# Nanobody variants against a YCII-related domain-containing protein

The target is a YCII-related domain-containing protein.

Target sequence: MMIFAVLFEDDFARAVEIRRRFMPEHLSFLERHGSAILTAGPLRDVAGEPMGGLWLVDAEDADSVSKLIEADPFWPVGLRRSHRILEWQRVFHQGRTLAPTAPTIETRNPPPLPGKGLEA

Starting nanobody, numbered sequentially along the chain: QVQLVESGGGLVQPGGSLRLSCAASGFTFSDYAMIWVRQAPGKGPEWIAYIFEDETTFRDDSTKGRFTISRDNAKNTLYLQMTSLKPEDTALYYCARPTTKRDGGYYRGPGTQVTVSS

In silico complex, binder last:
Amino acid sequence: MMIFAVLFEDDFARAVEIRRRFMPEHLSFLERHGSAILTAGPLRDVAGEPMGGLWLVDAEDADSVSKLIEADPFWPVGLRRSHRILEWQRVFHQGRTLAPTAPTIETRNPPPLPGKGLEA
Amino acid sequence: QVQLVESGGGLVQPGGSLRLSCAASGFTFSDYAMIWVRQAPGKGPEWIAYIFEDETTFRDDSTKGRFTISRDNAKNTLYLQMTSLKPEDTALYYCARPTTKRDGGYYRGPGTQVTVSS
């Protein structure tokens, strides 16, 4: 499983009416899929203007993320003008750097580079 | 492969009723919103009704009260119950499933013709 970031750009001209009509269906969708959709919310610029939305999704692959997007009531009713699915790696969390835990073949850290290990 | 096949159309008198069906295969039907769309000759498509994965519905105002969308997830089938049919309801009716793979498009079936005429 991997974490994906989904960035949505909304159709600004229609967004207010679409959200008013379909927000309850959208929120219900998010709750039913809360094991995969870890967090979701609208984006606004610093002036408060709506920009779209952001999801963080725990999924097996990008196709699984696409299926969630397609099932969201906001998608078939035309709220989202565009979307981007990006892999996201959590490297810092709650004040701590997360150490890489991917297994190293042969169970050892790579040796320091010649000469480079004396630079710091 | 996504497939959608509509049925139940035909010739009906004004004031009559029809129930359209859409048989779906090649995807997990219960995971998706589904849509009924109609297109009369020489006109653009009209999105008539939506049903979401939780079975909540939305209907276009022009058909509100006469057309009812429903789904049977056990049979992978979408329905449109039409009542009080009018000549202006004459059109090709097809079901659609949204996709991100066709630049925001839809998979659709070939449609079923509904003709309302005396």

All structures and effects described here are computed, not measured, and real binding may differ.

## CDR3 and CDR2 around target E70, P76 and F22

The starting nanobody is the current lead. The first design changes R to Y at position 97 and Y to A at 106, in CDR3. R97 forms a salt bridge with target E70, and Y106 hydrogen-bonds to the backbone of target P76. For predicted binding, the pair is harmful. The variant cannot be placed reliably; losing either polar link could be responsible.

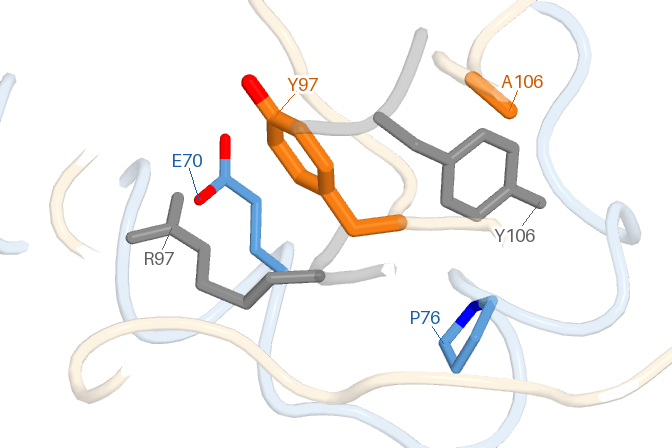
R97Y and Y106A near target E70 and P76, with old side chains gray, new ones orange and target residues blue. In every panel, a dashed line is a polar contact in that particular model; the text follows the consensus of the predictions, so the two can differ.

In CDR2, Y to R at position 50 comes with F to M at 58. Y50 rests against target P76 and V77, and F58 against target R21 and F22. The computed binding call: weakened relative to the current lead. No dependable pose emerges, perhaps because flexible chains cover this largely nonpolar patch less well than rings.

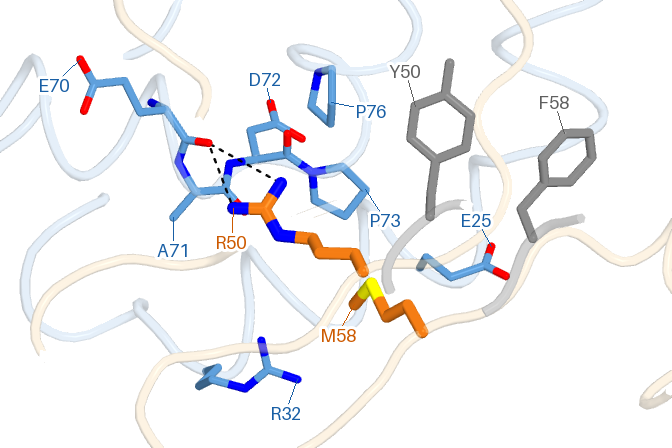
Y50R and F58M with target E25, A71, P73 and P76.

Under evaluation next is P to V at position 98, where CDR3 meets target P76. The result is a looser predicted binder than the current lead. Its placement is uncertain, but proline's rigidity may help shape the loop.

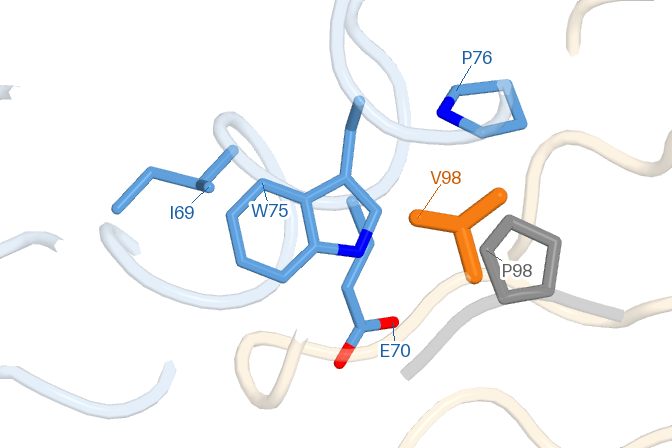
P98V near target E70, W75 and P76.

F to E at position 52 is paired with D to R at 54. In CDR2, F52 sits among target F22, E25, P73 and V77, while D54 salt-bridges target R32. I'd call the pair a loser for predicted binding. The new contacts are unresolved, though either change could bring like charges together, at target E25 or R32.

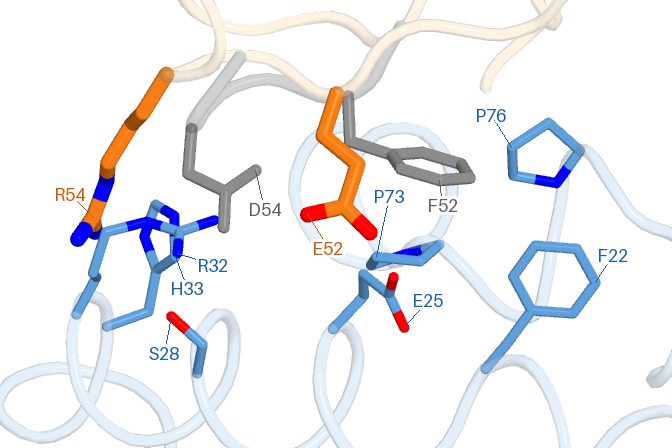
F52E and D54R laid onto the earlier pose, near target F22, E25 and R32.

R to Y at position 97 returns, with P to L at 98, replacing the partners of target E70 and P76 respectively. For modelled binding, the combination is detrimental. No pose is trustworthy, and the lost charge and altered loop shape are both plausible causes.

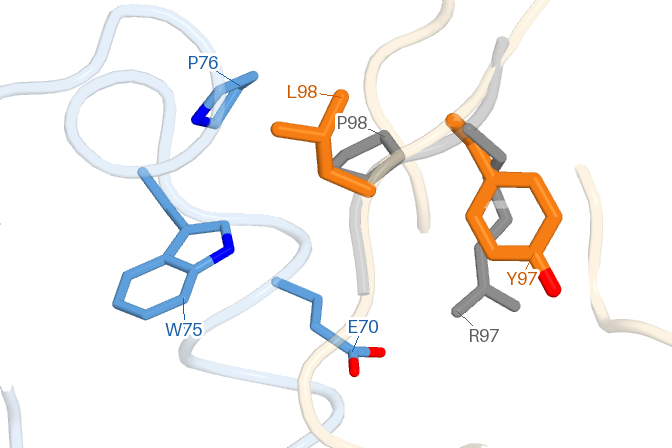
R97Y and P98L laid onto the earlier pose, beside target E70, W75 and P76.

Next come F to W at position 52, beside target F22 and P73, and G to F at 104, a CDR3 position with no lasting target contact. Predicted binding is weakened relative to the current lead. With the geometry unsettled, crowding by either larger residue is only a guess.

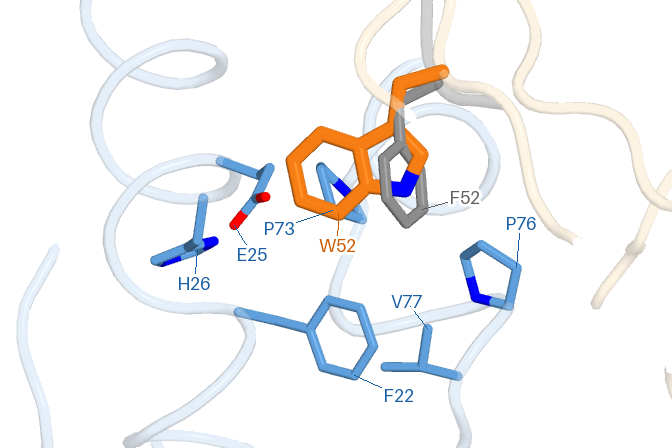
F52W laid onto the earlier pose, among target F22, E25, P73 and V77.

## CDR2 and CDR1 along the target helices

The change evaluated here is T to A at position 57, a CDR2 residue without a steady target partner. The design is expected to bind more loosely than the current lead. It has no reliable pose, and the contacts do not explain the loss.

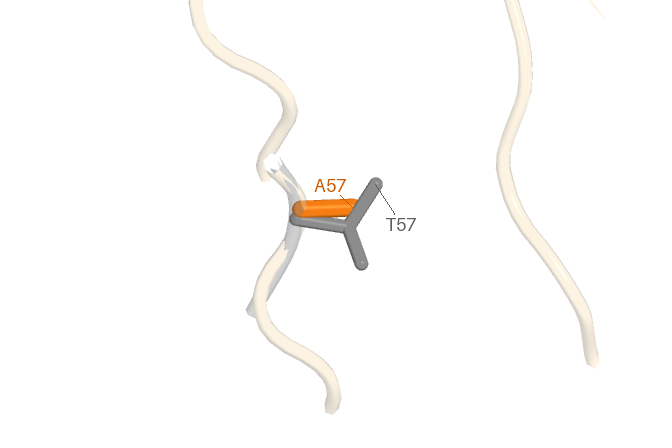
T57A laid onto the earlier pose, with no target residue close enough to draw.

E to I at position 55 in CDR2 accompanies D to P at 103 in CDR3. Neither original residue consistently touches the target. I'd call this pair a big winner for predicted binding, and it becomes the current lead. I55 leans against target R32, while P103 finds no steady partner. The pose shifts: binder D31 salt-bridges target K67, A33 meets target A71 and framework W47 meets target F22, while Y32 leaves target E70. Added nonpolar contact, a stiffer CDR3 or less negative charge could each contribute.

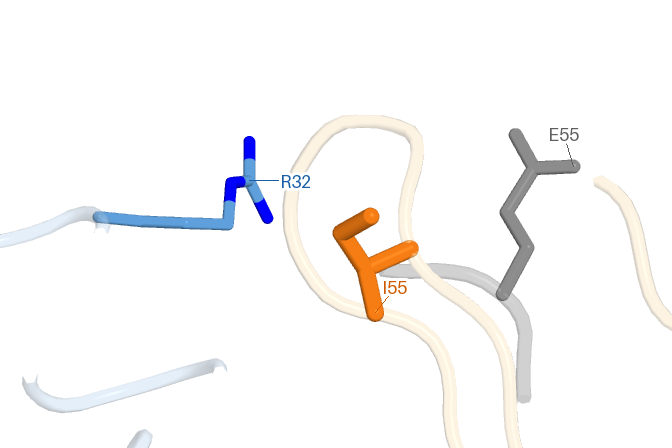
E55I beside target R32.

On this new background, Y to D at position 32 in CDR1 joins E to D at 53. Y32 lies against target K67, and E53 salt-bridges target R32. For predicted binding, the pair is very harmful. The complex is poorly defined; aspartate may be too small to replace the ring, or too short to keep the bridge.

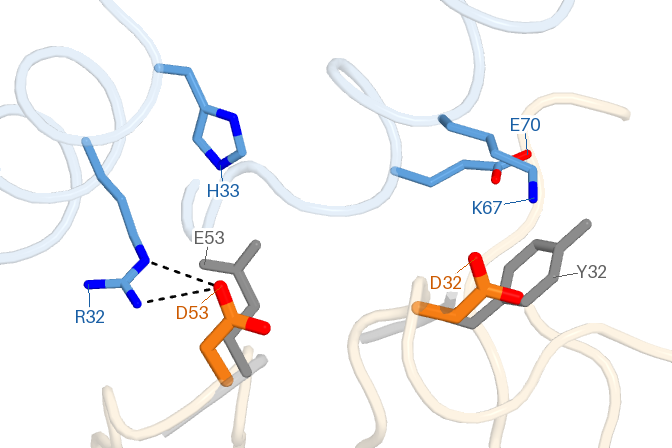
Y32D and E53D with target R32, H33, K67 and E70.

A to L at position 33 comes with F to Y at 58. Binder A33 sits against target A71, whereas F58 only grazes target F22. The computed call: greatly weakened relative to the current lead. No convincing placement results. Leucine may not fit where alanine does, although the two changes are not separated.

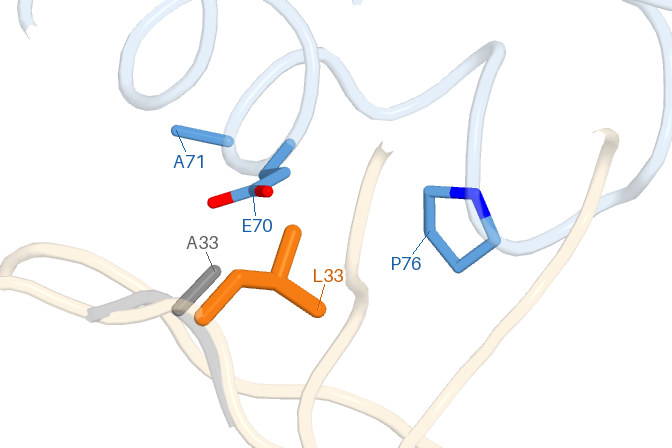
A33L near target E70, A71 and P76.

Now under evaluation are Y to N at position 50 and D to E at 54. Y50 contacts target A71, P73 and P76 and hydrogen-bonds to the A71 backbone; D54 salt-bridges target R32. The result is a tighter predicted binder and becomes the current lead. N50 keeps the hydrogen bond, while E54 has no steady contact. In a shifted pose, binder W47 gains target E25 and P73, and F52 gains target K67, but E53 loses its bridge to target R32. The repositioning may outweigh the lost bridges.

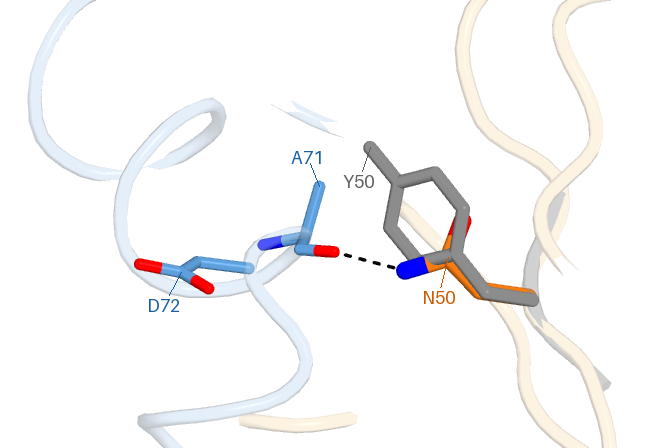
Y50N near target A71 and D72, with the old binder laid onto the new pose.

I to T at position 55 is combined with T to A at 57. I55 touches target R32 and H33, and T57 now touches target E25. I'd call the pair a predicted winner, and both changes carry forward. T55 stays against target R32 and A57 against target E25, while binder W47 trades target E25 for P76 and V77. Since A57 alone fared worse earlier, its effect may depend on the pose, or T55 may compensate for it.

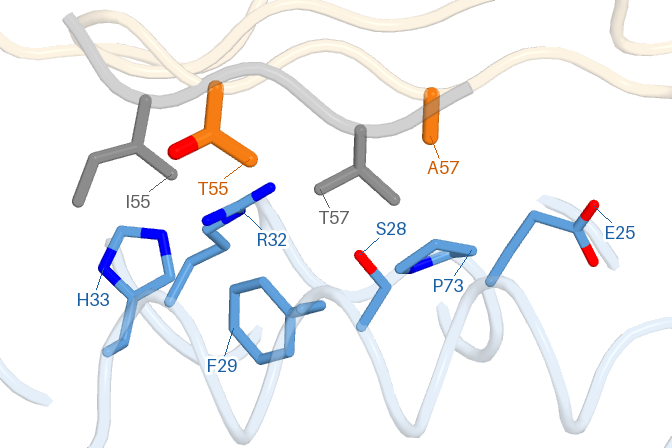
I55T and T57A with target E25, F29, R32 and H33.

## CDR3 beside target W75

The next change is T to V at position 99, whose backbone hydrogen-bonds to target W75. For modelled binding, it is severely harmful. V99 just brushes target E70, the pose moves, and binder T100 loses its hydrogen bonds to E70 and its contact with target I69. Valine is close to threonine in shape, so the missing hydroxyl may be what organizes this loop.

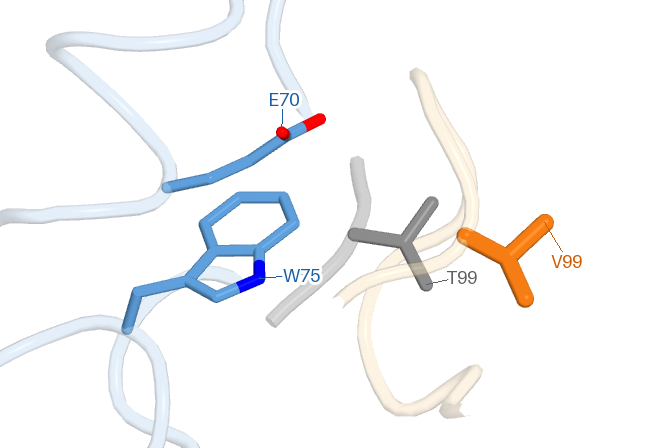
T99V near target E70 and W75.

T to W at position 99 replaces the same threonine, linked through its backbone to target W75. Predicted binding is much weakened relative to the current lead. W99 retains that bond, so the contacts do not explain the drop, though it fits a need for a small polar side chain.

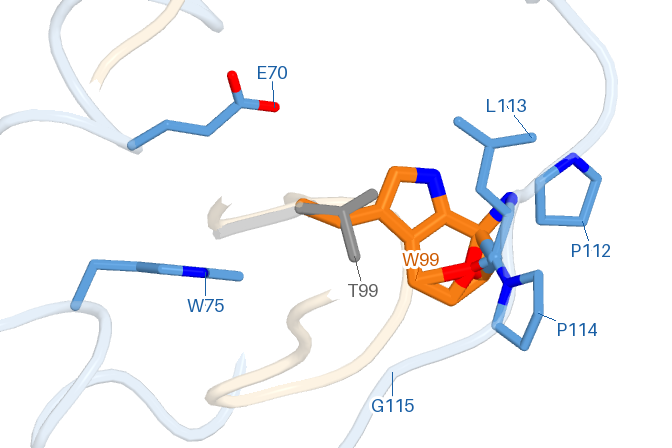
T99W near target E70, W75 and P112 to G115, with the old binder laid onto the new pose.

## Across the loops, from target R21 to H83

This design evaluates N to Y at position 50, restoring tyrosine where asparagine hydrogen-bonds to the backbone of target A71. It is expected to bind more tightly and becomes the current lead. Y50 keeps the bond and adds contact with target P73 and P76. Binder F52 regains target F29, and E53 salt-bridges target R32 and hydrogen-bonds to target H33. An aromatic ring probably suits the prolines, so the earlier gain with N50 may have come from E54 or depended on that background.

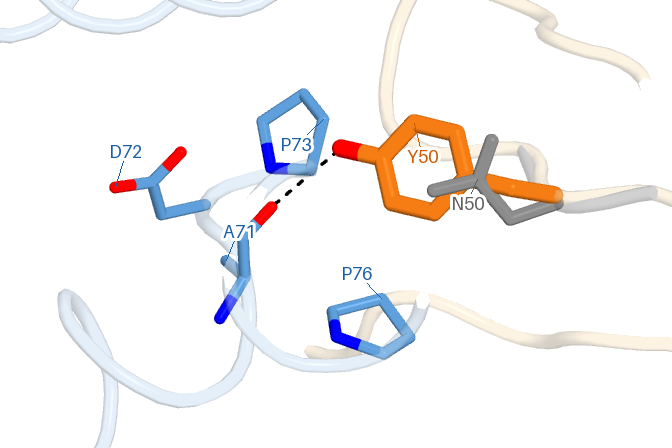
N50Y near target A71, P73 and P76, with the old binder laid onto the new pose.

D to A at position 31 comes with A to K at 57. D31 salt-bridges target K67, and A57 nestles against target F22 and E25. I'd call the pair a heavy loser for predicted binding. A31 has no steady contact, while K57 keeps alanine's partners, salt-bridges target E25 and hydrogen-bonds to the backbone of target R21. The lost CDR1 bridge may matter more than these additions, or confining lysine may be costly.

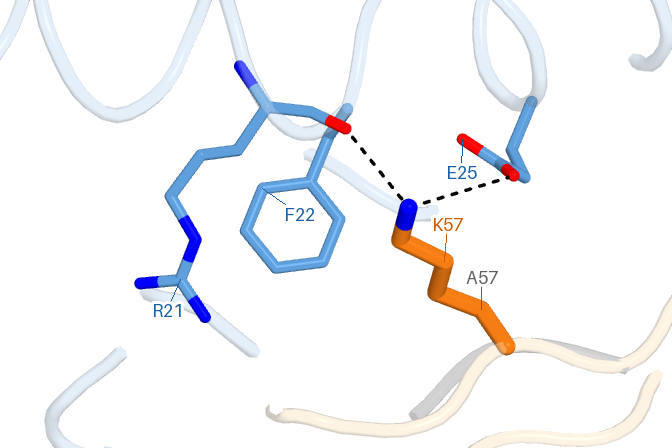
A57K near target R21, F22 and E25, with the old binder laid onto the new pose.

F to W at position 52 is paired with T to Q at 100. F52 touches target F29 and A71; T100 fits among target I69, E70, W75 and H83, hydrogen-bonding to E70 through both backbone and side chain. For predicted binding, the pair is very damaging. No reliable arrangement appears, and either replacement may be too large for its site.

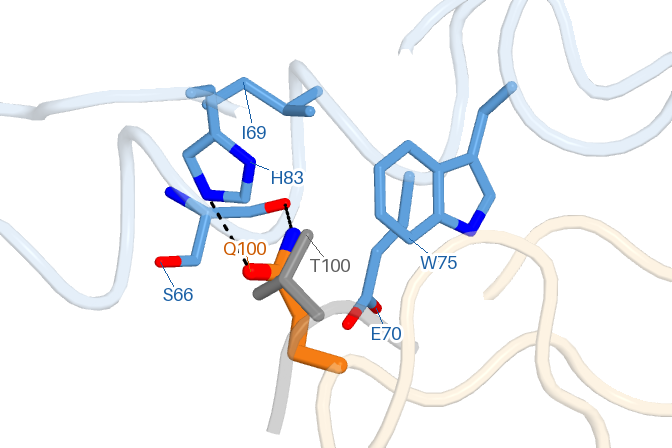
T100Q among target I69, E70, W75 and H83.

## The whole interface

The best design carries D to E at position 54, E to T at 55, T to A at 57 and D to P at 103, with tyrosine back at 50. It is predicted to bind far better than the start, with a confidently modelled interface.

Final sequence: QVQLVESGGGLVQPGGSLRLSCAASGFTFSDYAMIWVRQAPGKGPEWIAYIFEETTAFRDDSTKGRFTISRDNAKNTLYLQMTSLKPEDTALYYCARPTTKRPGGYYRGPGTQVTVSS

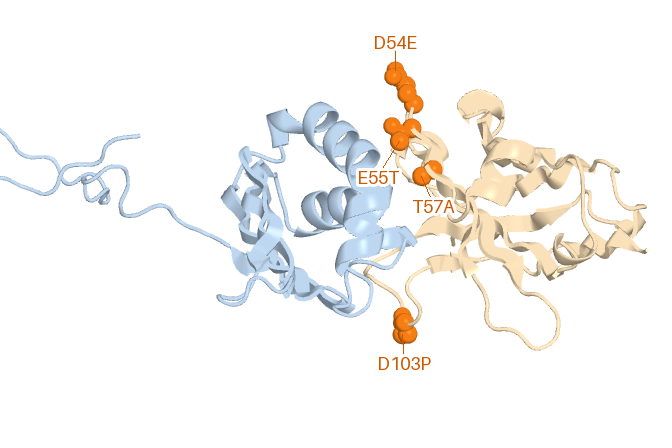
The final complex, with the target pale blue, the binder pale orange and side chains that differ from the start as orange spheres.

The predictions favor an aromatic center on the binder: W47 against target F22 and V77, Y50 against target P73 and P76, and F52 against target F29 and A71. Acidic residues surround it, with binder D31, E53 and D61 pairing with target K67, R32 and R21 respectively. Small side chains appear to suit binder positions 33, 55 and 57 in this pose. In CDR3, the favored residues are P98 against target P76, threonine at 99, and T100 bonded to target E70.

Single changes support tyrosine over asparagine at binder position 50, and argue against valine at 98 and valine or tryptophan at 99. Less certainly, because the changes come in pairs, the predictions favor keeping P103 and Y32, preserving D31 and E53, and avoiding larger side chains at 33, 52, 57 and 100.